A phenylalanine on a short helix marks this site, next to a strand near the end of the target's chain. The target is an L,D-transpeptidase catalytic domain-containing protein from Alphaproteobacteria, and its partner is a 69-residue minibinder. All structures and binding outcomes here come from computation, and none has been measured.

The target reads: MVKREGDGATPRAAMAVISGFRRARMLTPDQSGIPLKRVGARDGWCDAPAHAAYNRHVRLPFAASHETLTRDDVLYDFGFVLDWNIGSRRRGGGSAIFLHVAKPGLPPTQGCVALSRRDLQRLMPFIRCGTVIRVV

The starting binder reads: MSDRTQNYIFIRLDAENPGRPILLNAVTVDSDGRVSGENEPALLSPEATEEDREELAETARRELAEELQ

A model of the two together, with the target as the first chain:
Amino acid sequence: MVKREGDGATPRAAMAVISGFRRARMLTPDQSGIPLKRVGARDGWCDAPAHAAYNRHVRLPFAASHETLTRDDVLYDFGFVLDWNIGSRRRGGGSAIFLHVAKPGLPPTQGCVALSRRDLQRLMPFIRCGTVIRVV
Amino acid sequence: MSDRTQNYIFIRLDAENPGRPILLNAVTVDSDGRVSGENEPALLSPEATEEDREELAETARRELAEELQ
Repeated sequence: MVKREGDGATPRAAMAVISGFRRARMLTPDQSGIPLKRVGARDGWCDAPAHAAYNRHVRLPFAASHETLTRDDVLYDFGFVLDWNIGSRRRGGGSAIFLHVAKPGLPPTQGCVALSRRDLQRLMPFIRCGTVIRVV
Repeated sequence: MSDRTQNYIFIRLDAENPGRPILLNAVTVDSDGRVSGENEPALLSPEATEEDREELAETARRELAEELQ
């Protein structure tokens, strides 16, 4: 259960960084401790719960429900995939959470963690594969 | 032999606006279990106080100690 959506007081979910992504037009050099994979028009993320590719990268066009990783806004200029369902109970059936750029004045959306571009850029050198994110 | 250092990022969100982070604490645990990061630049919002920062550091230390047992 994502801590931010459920409440702020329960035992927290530790979320490990498993991968990073960036838009090809990102102006700053890749400075993270984990490689940021370029995403383009053919990159999507399956969010159809009953589909075998649920919660995984997919290539577009894709017939089941999905999110396009190339967006018209700044949210996915770069970011990180977090694995909050690391427990043995669910293998490929858990939800990935994105740590991504926030729009100014943004509310949270869909369980993701959003930081200002400046804050996320300051964290990039500290983020490696397996870095643990905890929302407290 | 792998690099056994582990990085943690603790994020405190605004209770009134849960998508708005107010404090970040980046912490490194080395292979000996030694915790550092209180000297690292922390990302702080203008609303955060020094007491808030100290509280988050204490929370991080407590939770890491439990996890490393």

The binder's first strand pairs with the target's strand through backbone hydrogen bonds to Val132, Arg134 and Val136. Each mutant is built on the best design so far, the incumbent, and compared with it.

The first mutant has alanine in place of Glu66, a binder helix residue with no lasting hold on the target. Its affinity probably stays level with the incumbent's. Alanine makes no contact either, so the glutamate seems dispensable. The starting design stays.

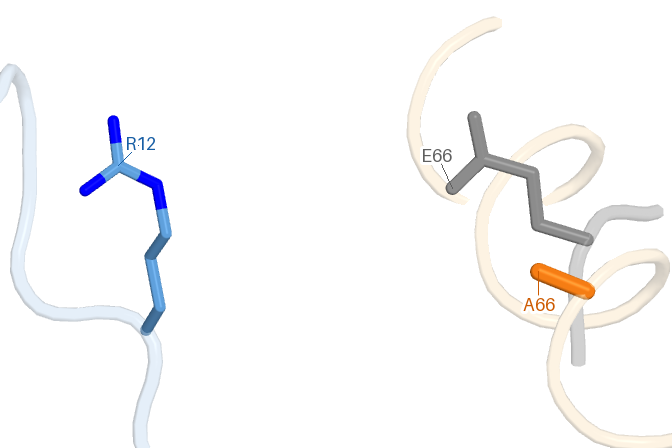
Alanine in place of Glu66 near target Arg12, with the old side chain gray, the new one orange and the target blue. Only one of the repeated predictions is pictured each time, with dashes for its possible hydrogen bonds; the text counts only contacts that most of the models share.

Next come phenylalanine in place of Asn7 and aspartate in place of Glu63. The binder's Asn7 hydrogen-bonds to the backbone of target Phe126 and touches Thr131, while its Glu63 forms a salt bridge with target Arg134. All told, this mutant is predicted to bind more weakly. The binder shifts, keeping the salt bridge but losing the bond to Phe126. Either mutation could be responsible.

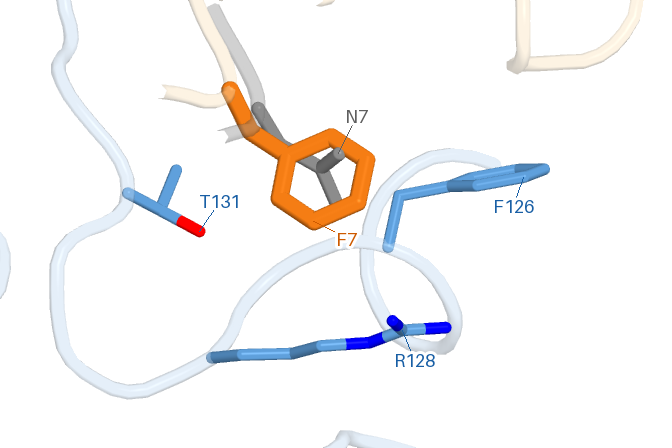
Phenylalanine in place of Asn7, with target Phe126, Arg128 and Thr131.

Phenylalanine in place of Asn7 is then tried alone, removing the same amide. The swap is expected to leave a weaker binder. The ring touches target Phe126 and Thr131 in a shifted complex, but it cannot make the hydrogen bond, which is probably worth more.

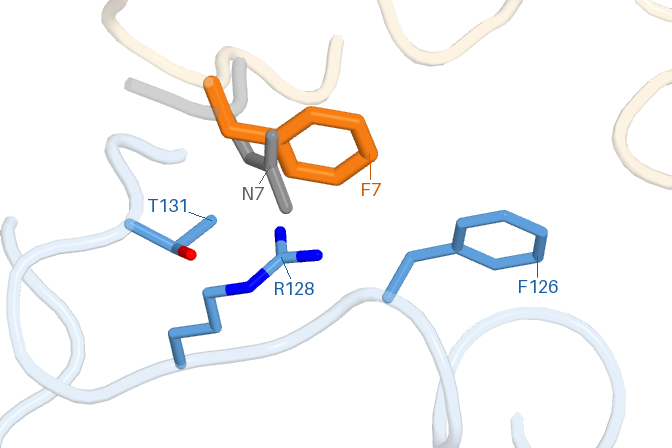
The single phenylalanine mutation at position 7, with target Phe126, Arg128 and Thr131.

Methionine in place of Ile9 alters a binder strand residue nestled among target Leu123, Ile127, Thr131 and Ile133. The modelled complex forms less readily. Methionine reaches the same neighbors, so the difference may lie in isoleucine's rigid, beta-branched shape, which suits a strand.

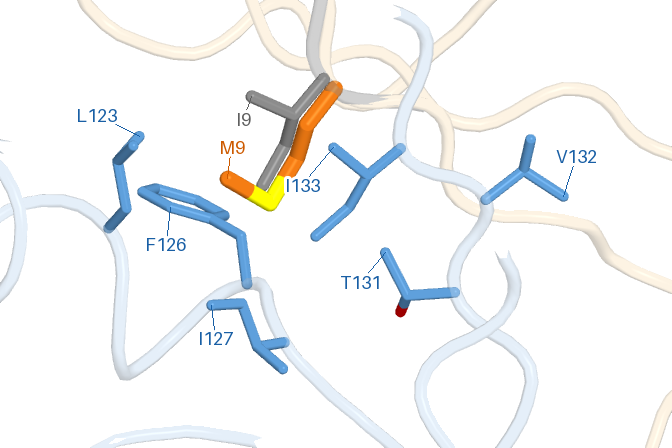
Methionine in place of Ile9, with target Leu123, Phe126, Ile127 and Thr131 to Ile133.

Leucine in place of Ile9 revisits that pocket, together with proline in place of Arg12, which grazes target Val136, and glutamine in place of Glu67, which has no partner. Predicted affinity sinks far below the incumbent's, and no reliable bound arrangement emerges. Proline lacks a backbone NH and may disrupt the pairing strand, while leucine lacks beta branching, but their effects cannot be separated.

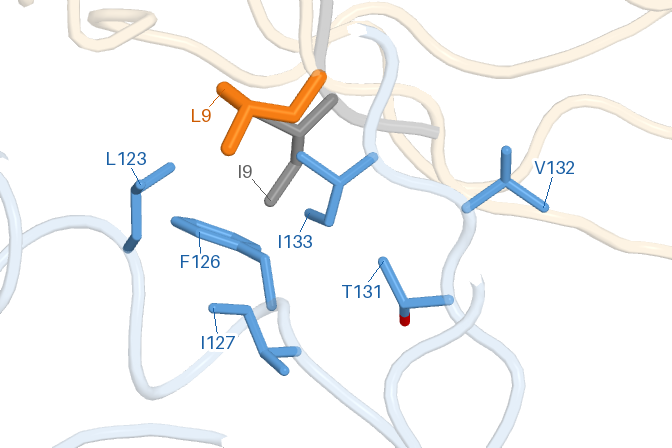
Leucine in place of Ile9, with target Leu123, Phe126, Ile127 and Thr131 to Ile133.

Another mutant has tyrosine in place of Phe10, which rests against target Arg134, and asparagine in place of Leu24, which meets target Leu115 and Leu123. In the prediction it binds about as well as before. Tyrosine keeps its contact, while asparagine only brushes target Asp119 and Leu123. New contacts, including binder Ile11 with target Leu115, may compensate. Neither mutation is kept.

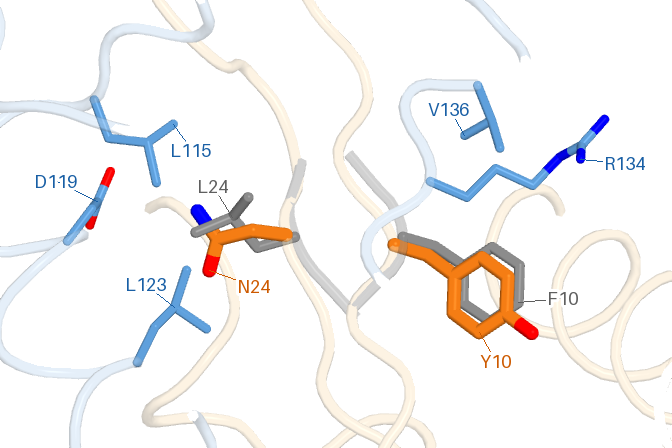
Asparagine in place of Leu24 and tyrosine in place of Phe10, with target Leu115, Asp119, Leu123, Arg134 and Val136.

Leucine in place of Ala42 enlarges a residue on the binder's fourth strand that has no regular contact with the target. The swap is expected to make a stronger binder. Leucine lies against target Arg122, Leu123 and Phe126, and its backbone hydrogen-bonds to Arg122. It probably covers a nonpolar patch of helix beyond alanine's reach. This mutant becomes the incumbent.

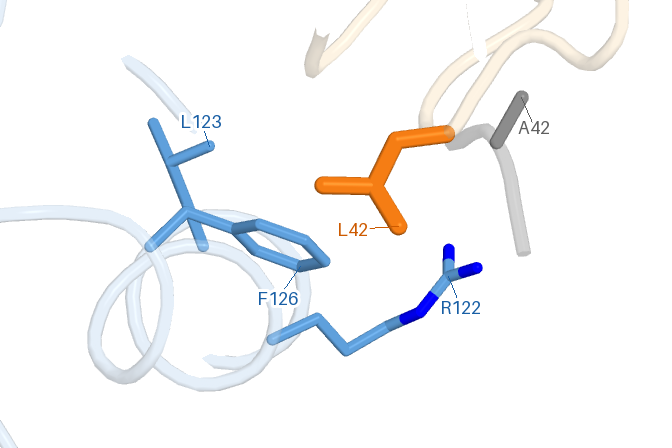
Leucine in place of Ala42, with target Arg122, Leu123 and Phe126.

Aspartate in place of Asn39 and alanine in place of Leu64 change loop and helix positions that do not engage the target. The modelled complex forms about as readily. Neither new residue finds a partner, and the incumbent stands.

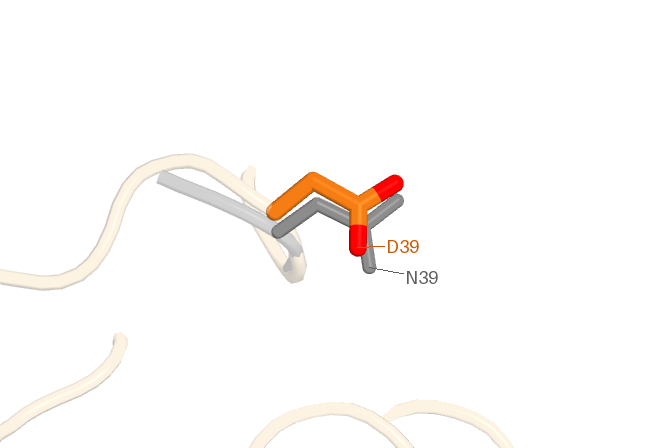
Aspartate in place of Asn39, with no target residue close enough to draw.

Phenylalanine in place of Tyr8 removes the hydroxyl from a binder ring lying on target Val132. Affinity probably falls below the incumbent's. The ring still meets Val132, although binder Leu42 loses touch with target Leu123. The contacts do not reveal what the hydroxyl contributes.

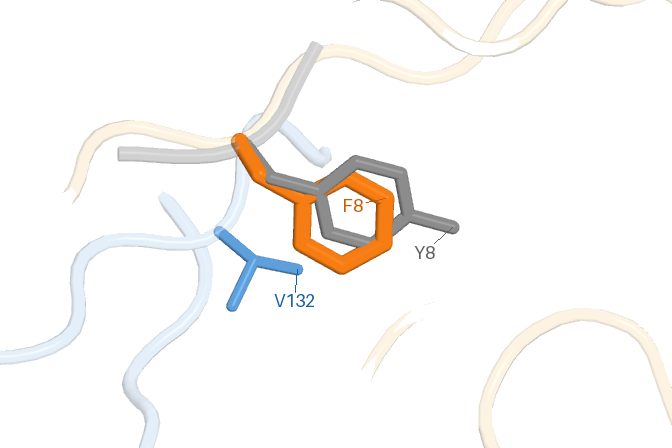
Phenylalanine in place of Tyr8, with target Val132.

Valine in place of Gly19 is paired with alanine in place of Leu42. The glycine makes a backbone hydrogen bond with target Ala114, and the leucine covers the target's helix. Overall, predicted binding is weaker. The binder moves, valine meets target Ala102 and gives up the bond, and alanine scarcely reaches Arg122. Both losses plausibly matter.

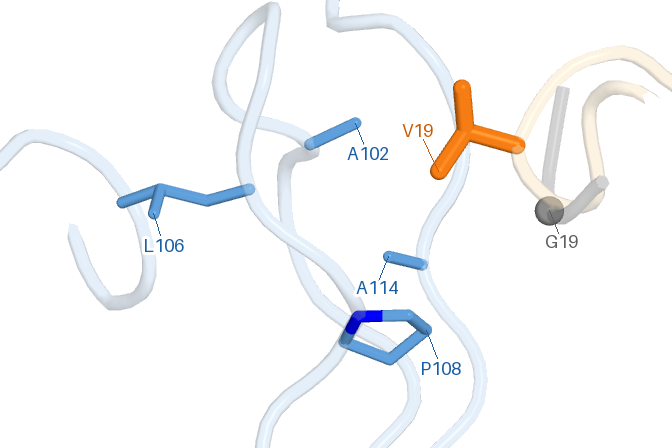
Valine in place of Gly19, with the old binder overlaid on the new pose, and target Ala102, Leu106, Pro108 and Ala114.

The next mutant has asparagine in place of Asp3, phenylalanine in place of Leu13 and tyrosine in place of Leu56. In the incumbent, Asp3 has no partner, Leu13 touches target Thr10 and Val135, and Leu56 touches target Val136. Together the swaps are expected to give a stronger binder. The rings meet Val135 and Val136 respectively, Asn3 stays free, and a shift brings binder Ile9 against target Phe126. Larger nonpolar surfaces may help, though no single mutation can be credited. All three carry forward.

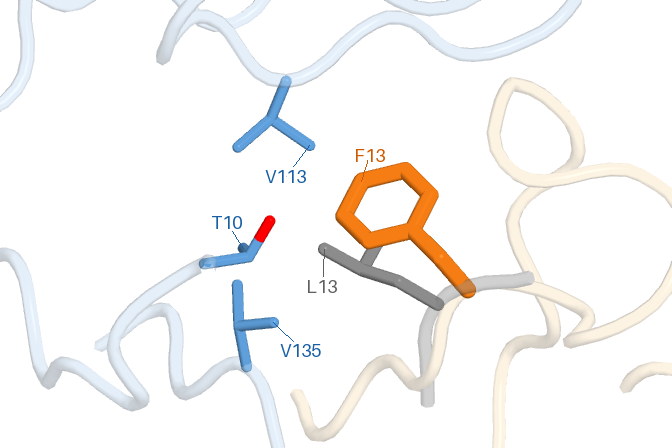
Phenylalanine in place of Leu13, with target Thr10, Val113 and Val135.

Valine in place of Ala26, which touches target Phe126, arrives with aspartate in place of the uninvolved Asn39. The modelled complex forms more readily. Valine keeps the Phe126 contact, and as the binder resettles, its Phe10 and Arg12 engage target Val136 and its Ile11 meets target Leu115. Asp39 touches nothing and was part of an earlier neutral pair, so a fuller fit by valine is the likelier, though unproven, cause. This is the new incumbent.

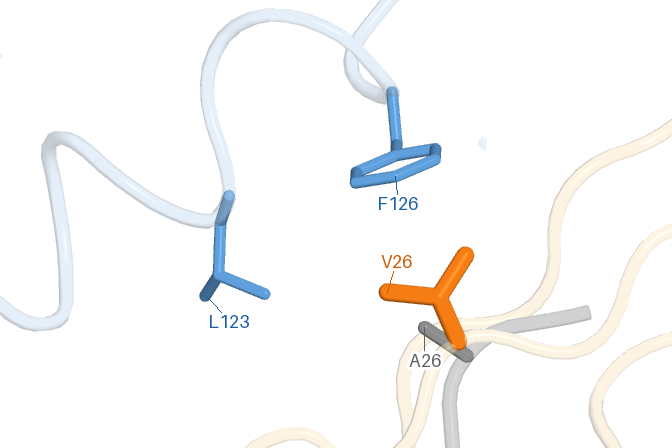
Valine in place of Ala26, with target Leu123 and Phe126.

Aspartate in place of Asn25 and arginine in place of Ser36, both at positions without target partners, accompany alanine in place of Leu42, which holds target Arg122. Affinity probably drops far below the incumbent's. None of the new residues engages the target, and binder Thr59 lets go of Arg134 and Val136. Losing leucine fits the earlier results, but the other mutations may contribute.

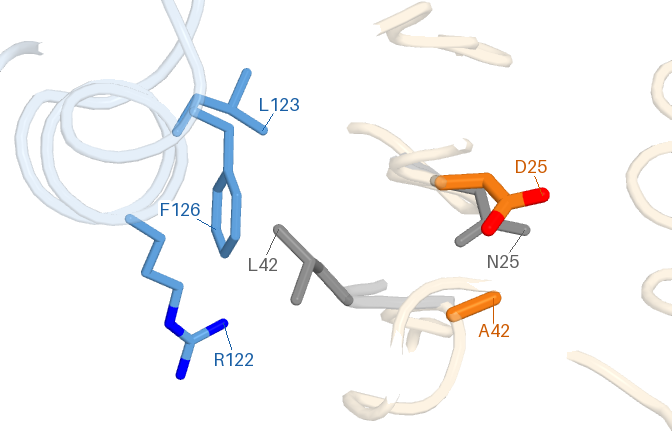
Alanine in place of Leu42 and aspartate in place of Asn25, with target Arg122, Leu123 and Phe126.

Phenylalanine in place of Tyr8 returns, with alanine in place of Pro21 and isoleucine in place of Val27. Tyr8 touches target Val132, Pro21 touches target Leu115, and Val27 has no partner. On balance, this mutant is predicted to bind more weakly. Both contacts survive, and Ala21 adds a backbone bond to target Ala114, but the binder shifts and its Arg12 releases Val136. The tyrosine mutation might suffice to explain the decline.

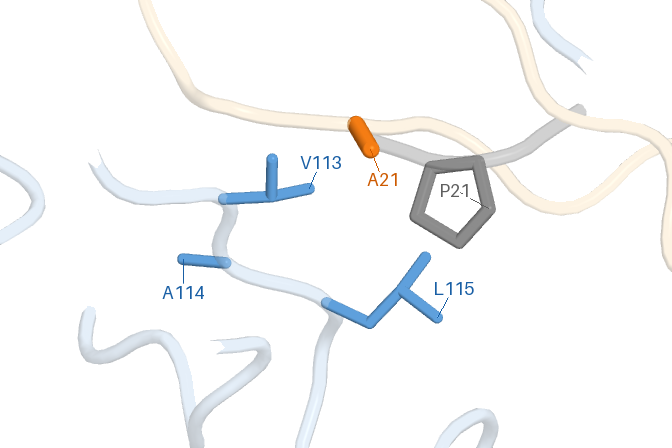
Alanine in place of Pro21, with the old binder overlaid on the new pose, and target Val113, Ala114 and Leu115.

Aspartate in place of Glu16 and valine in place of Asn25 alter two binder residues that make no sustained target contact. The swaps are expected to leave a much weaker binder. Neither newcomer reaches the target, yet binder Phe10, Arg12 and Thr59 all lose interactions with target Val136. An indirect effect on the binder's shape is possible.

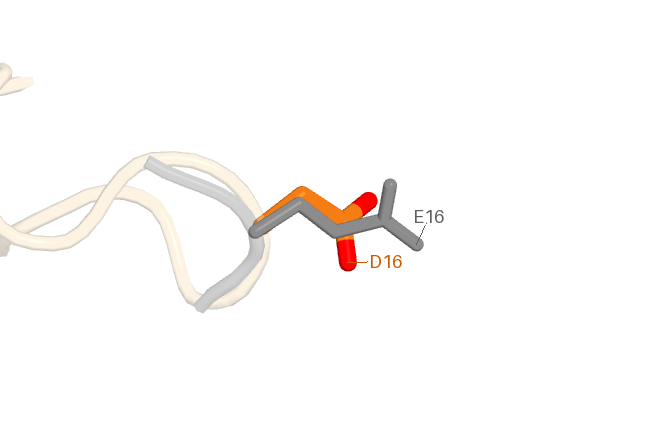
Aspartate in place of Glu16, with no target residue close enough to draw.

Aspartate in place of Glu55 shortens a binder helix residue that just brushes target Val136. The modelled complex forms less readily, even though binder Arg62 no longer crowds the like-charged target Arg134. Aspartate loses the faint contact and is generally less suited to helices, either of which might count.

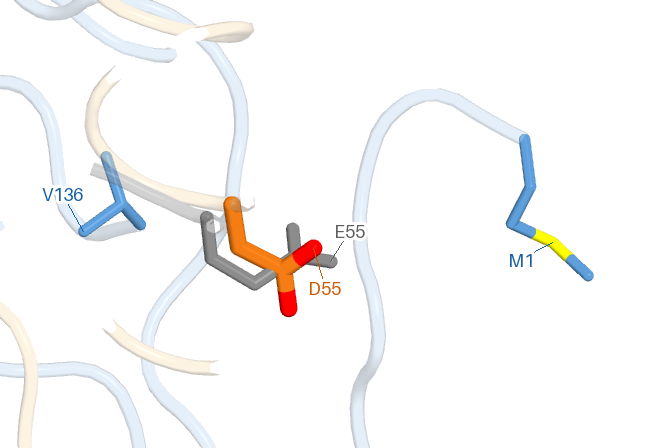
Aspartate in place of Glu55, with target Met1 and Val136.

Phenylalanine in place of Tyr8, the ring on target Val132, is now tried alone in the current incumbent. Predicted affinity falls far lower. The ring contact persists, but hydrogen bonds from binder Arg12 to target Val136 and from binder Leu42 to target Arg122 disappear. The hydroxyl may help indirectly to position the binder.

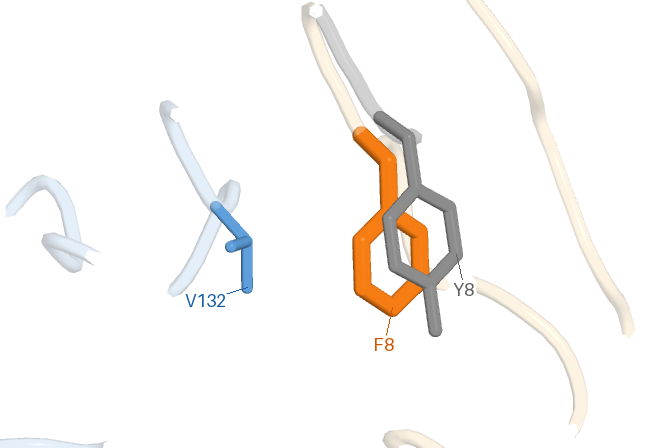
Phenylalanine in place of Tyr8 in this later design, with target Val132.

Valine in place of Asn25, which has no partner, is combined with phenylalanine in place of Tyr56, which grazes target Val136. All told, computed binding is weaker. Phe56 sits more fully against Val136, but the binder shifts and its Arg12 loses that residue. Every mutant lacking Asn25 has declined, hinting at a structural role, although it is never changed alone.

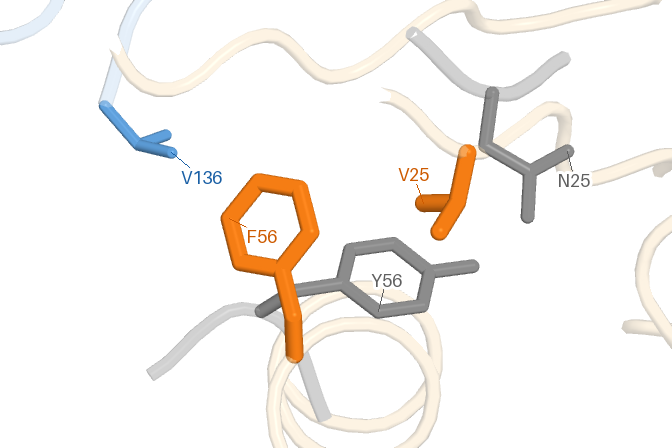
Phenylalanine in place of Tyr56 and valine in place of Asn25, with the old binder overlaid on the new pose, and target Val136.

The best design is therefore the incumbent carrying Asn3, Phe13, Val26, Asp39, Leu42 and Tyr56. It is predicted to bind far better than the start, with a confidently modelled interface.

Its sequence is: MSNRTQNYIFIRFDAENPGRPILLNVVTVDSDGRVSGEDEPLLLSPEATEEDREEYAETARRELAEELQ

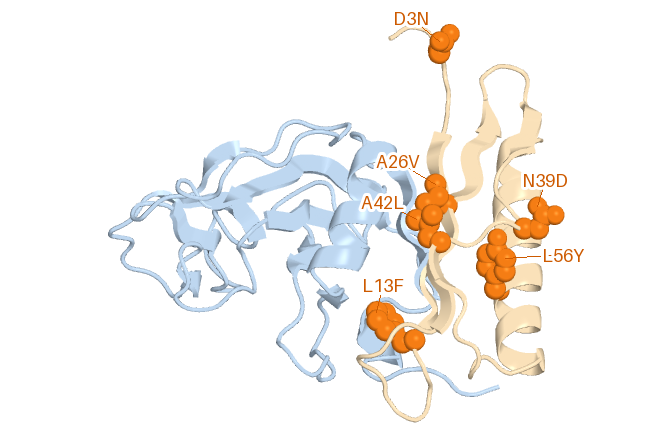
The final complex, with the target pale blue, the binder pale orange and the changed side chains as orange spheres.

For this target, the predictions favor a binder strand paired along Val132, Arg134 and Val136. On that strand they favor a hydrogen-bonding asparagine at position 7, tyrosine at 8 and beta-branched isoleucine at 9, filling the pocket by target Leu123 and Ile133. Nonpolar cover matters around it, most clearly from binder Leu42 against the target's helix at Arg122. Binder Val26 on target Phe126, and Phe13 among target Val113, Leu115 and Val135, belong to favored combinations. An acidic residue at 63 supplies the salt bridge to target Arg134.

The predictions disfavor phenylalanine at binder positions 7 or 8, methionine at 9, alanine at 42 and aspartate at 55. With less certainty, they also argue against proline in the pairing strand and against replacing Asn25.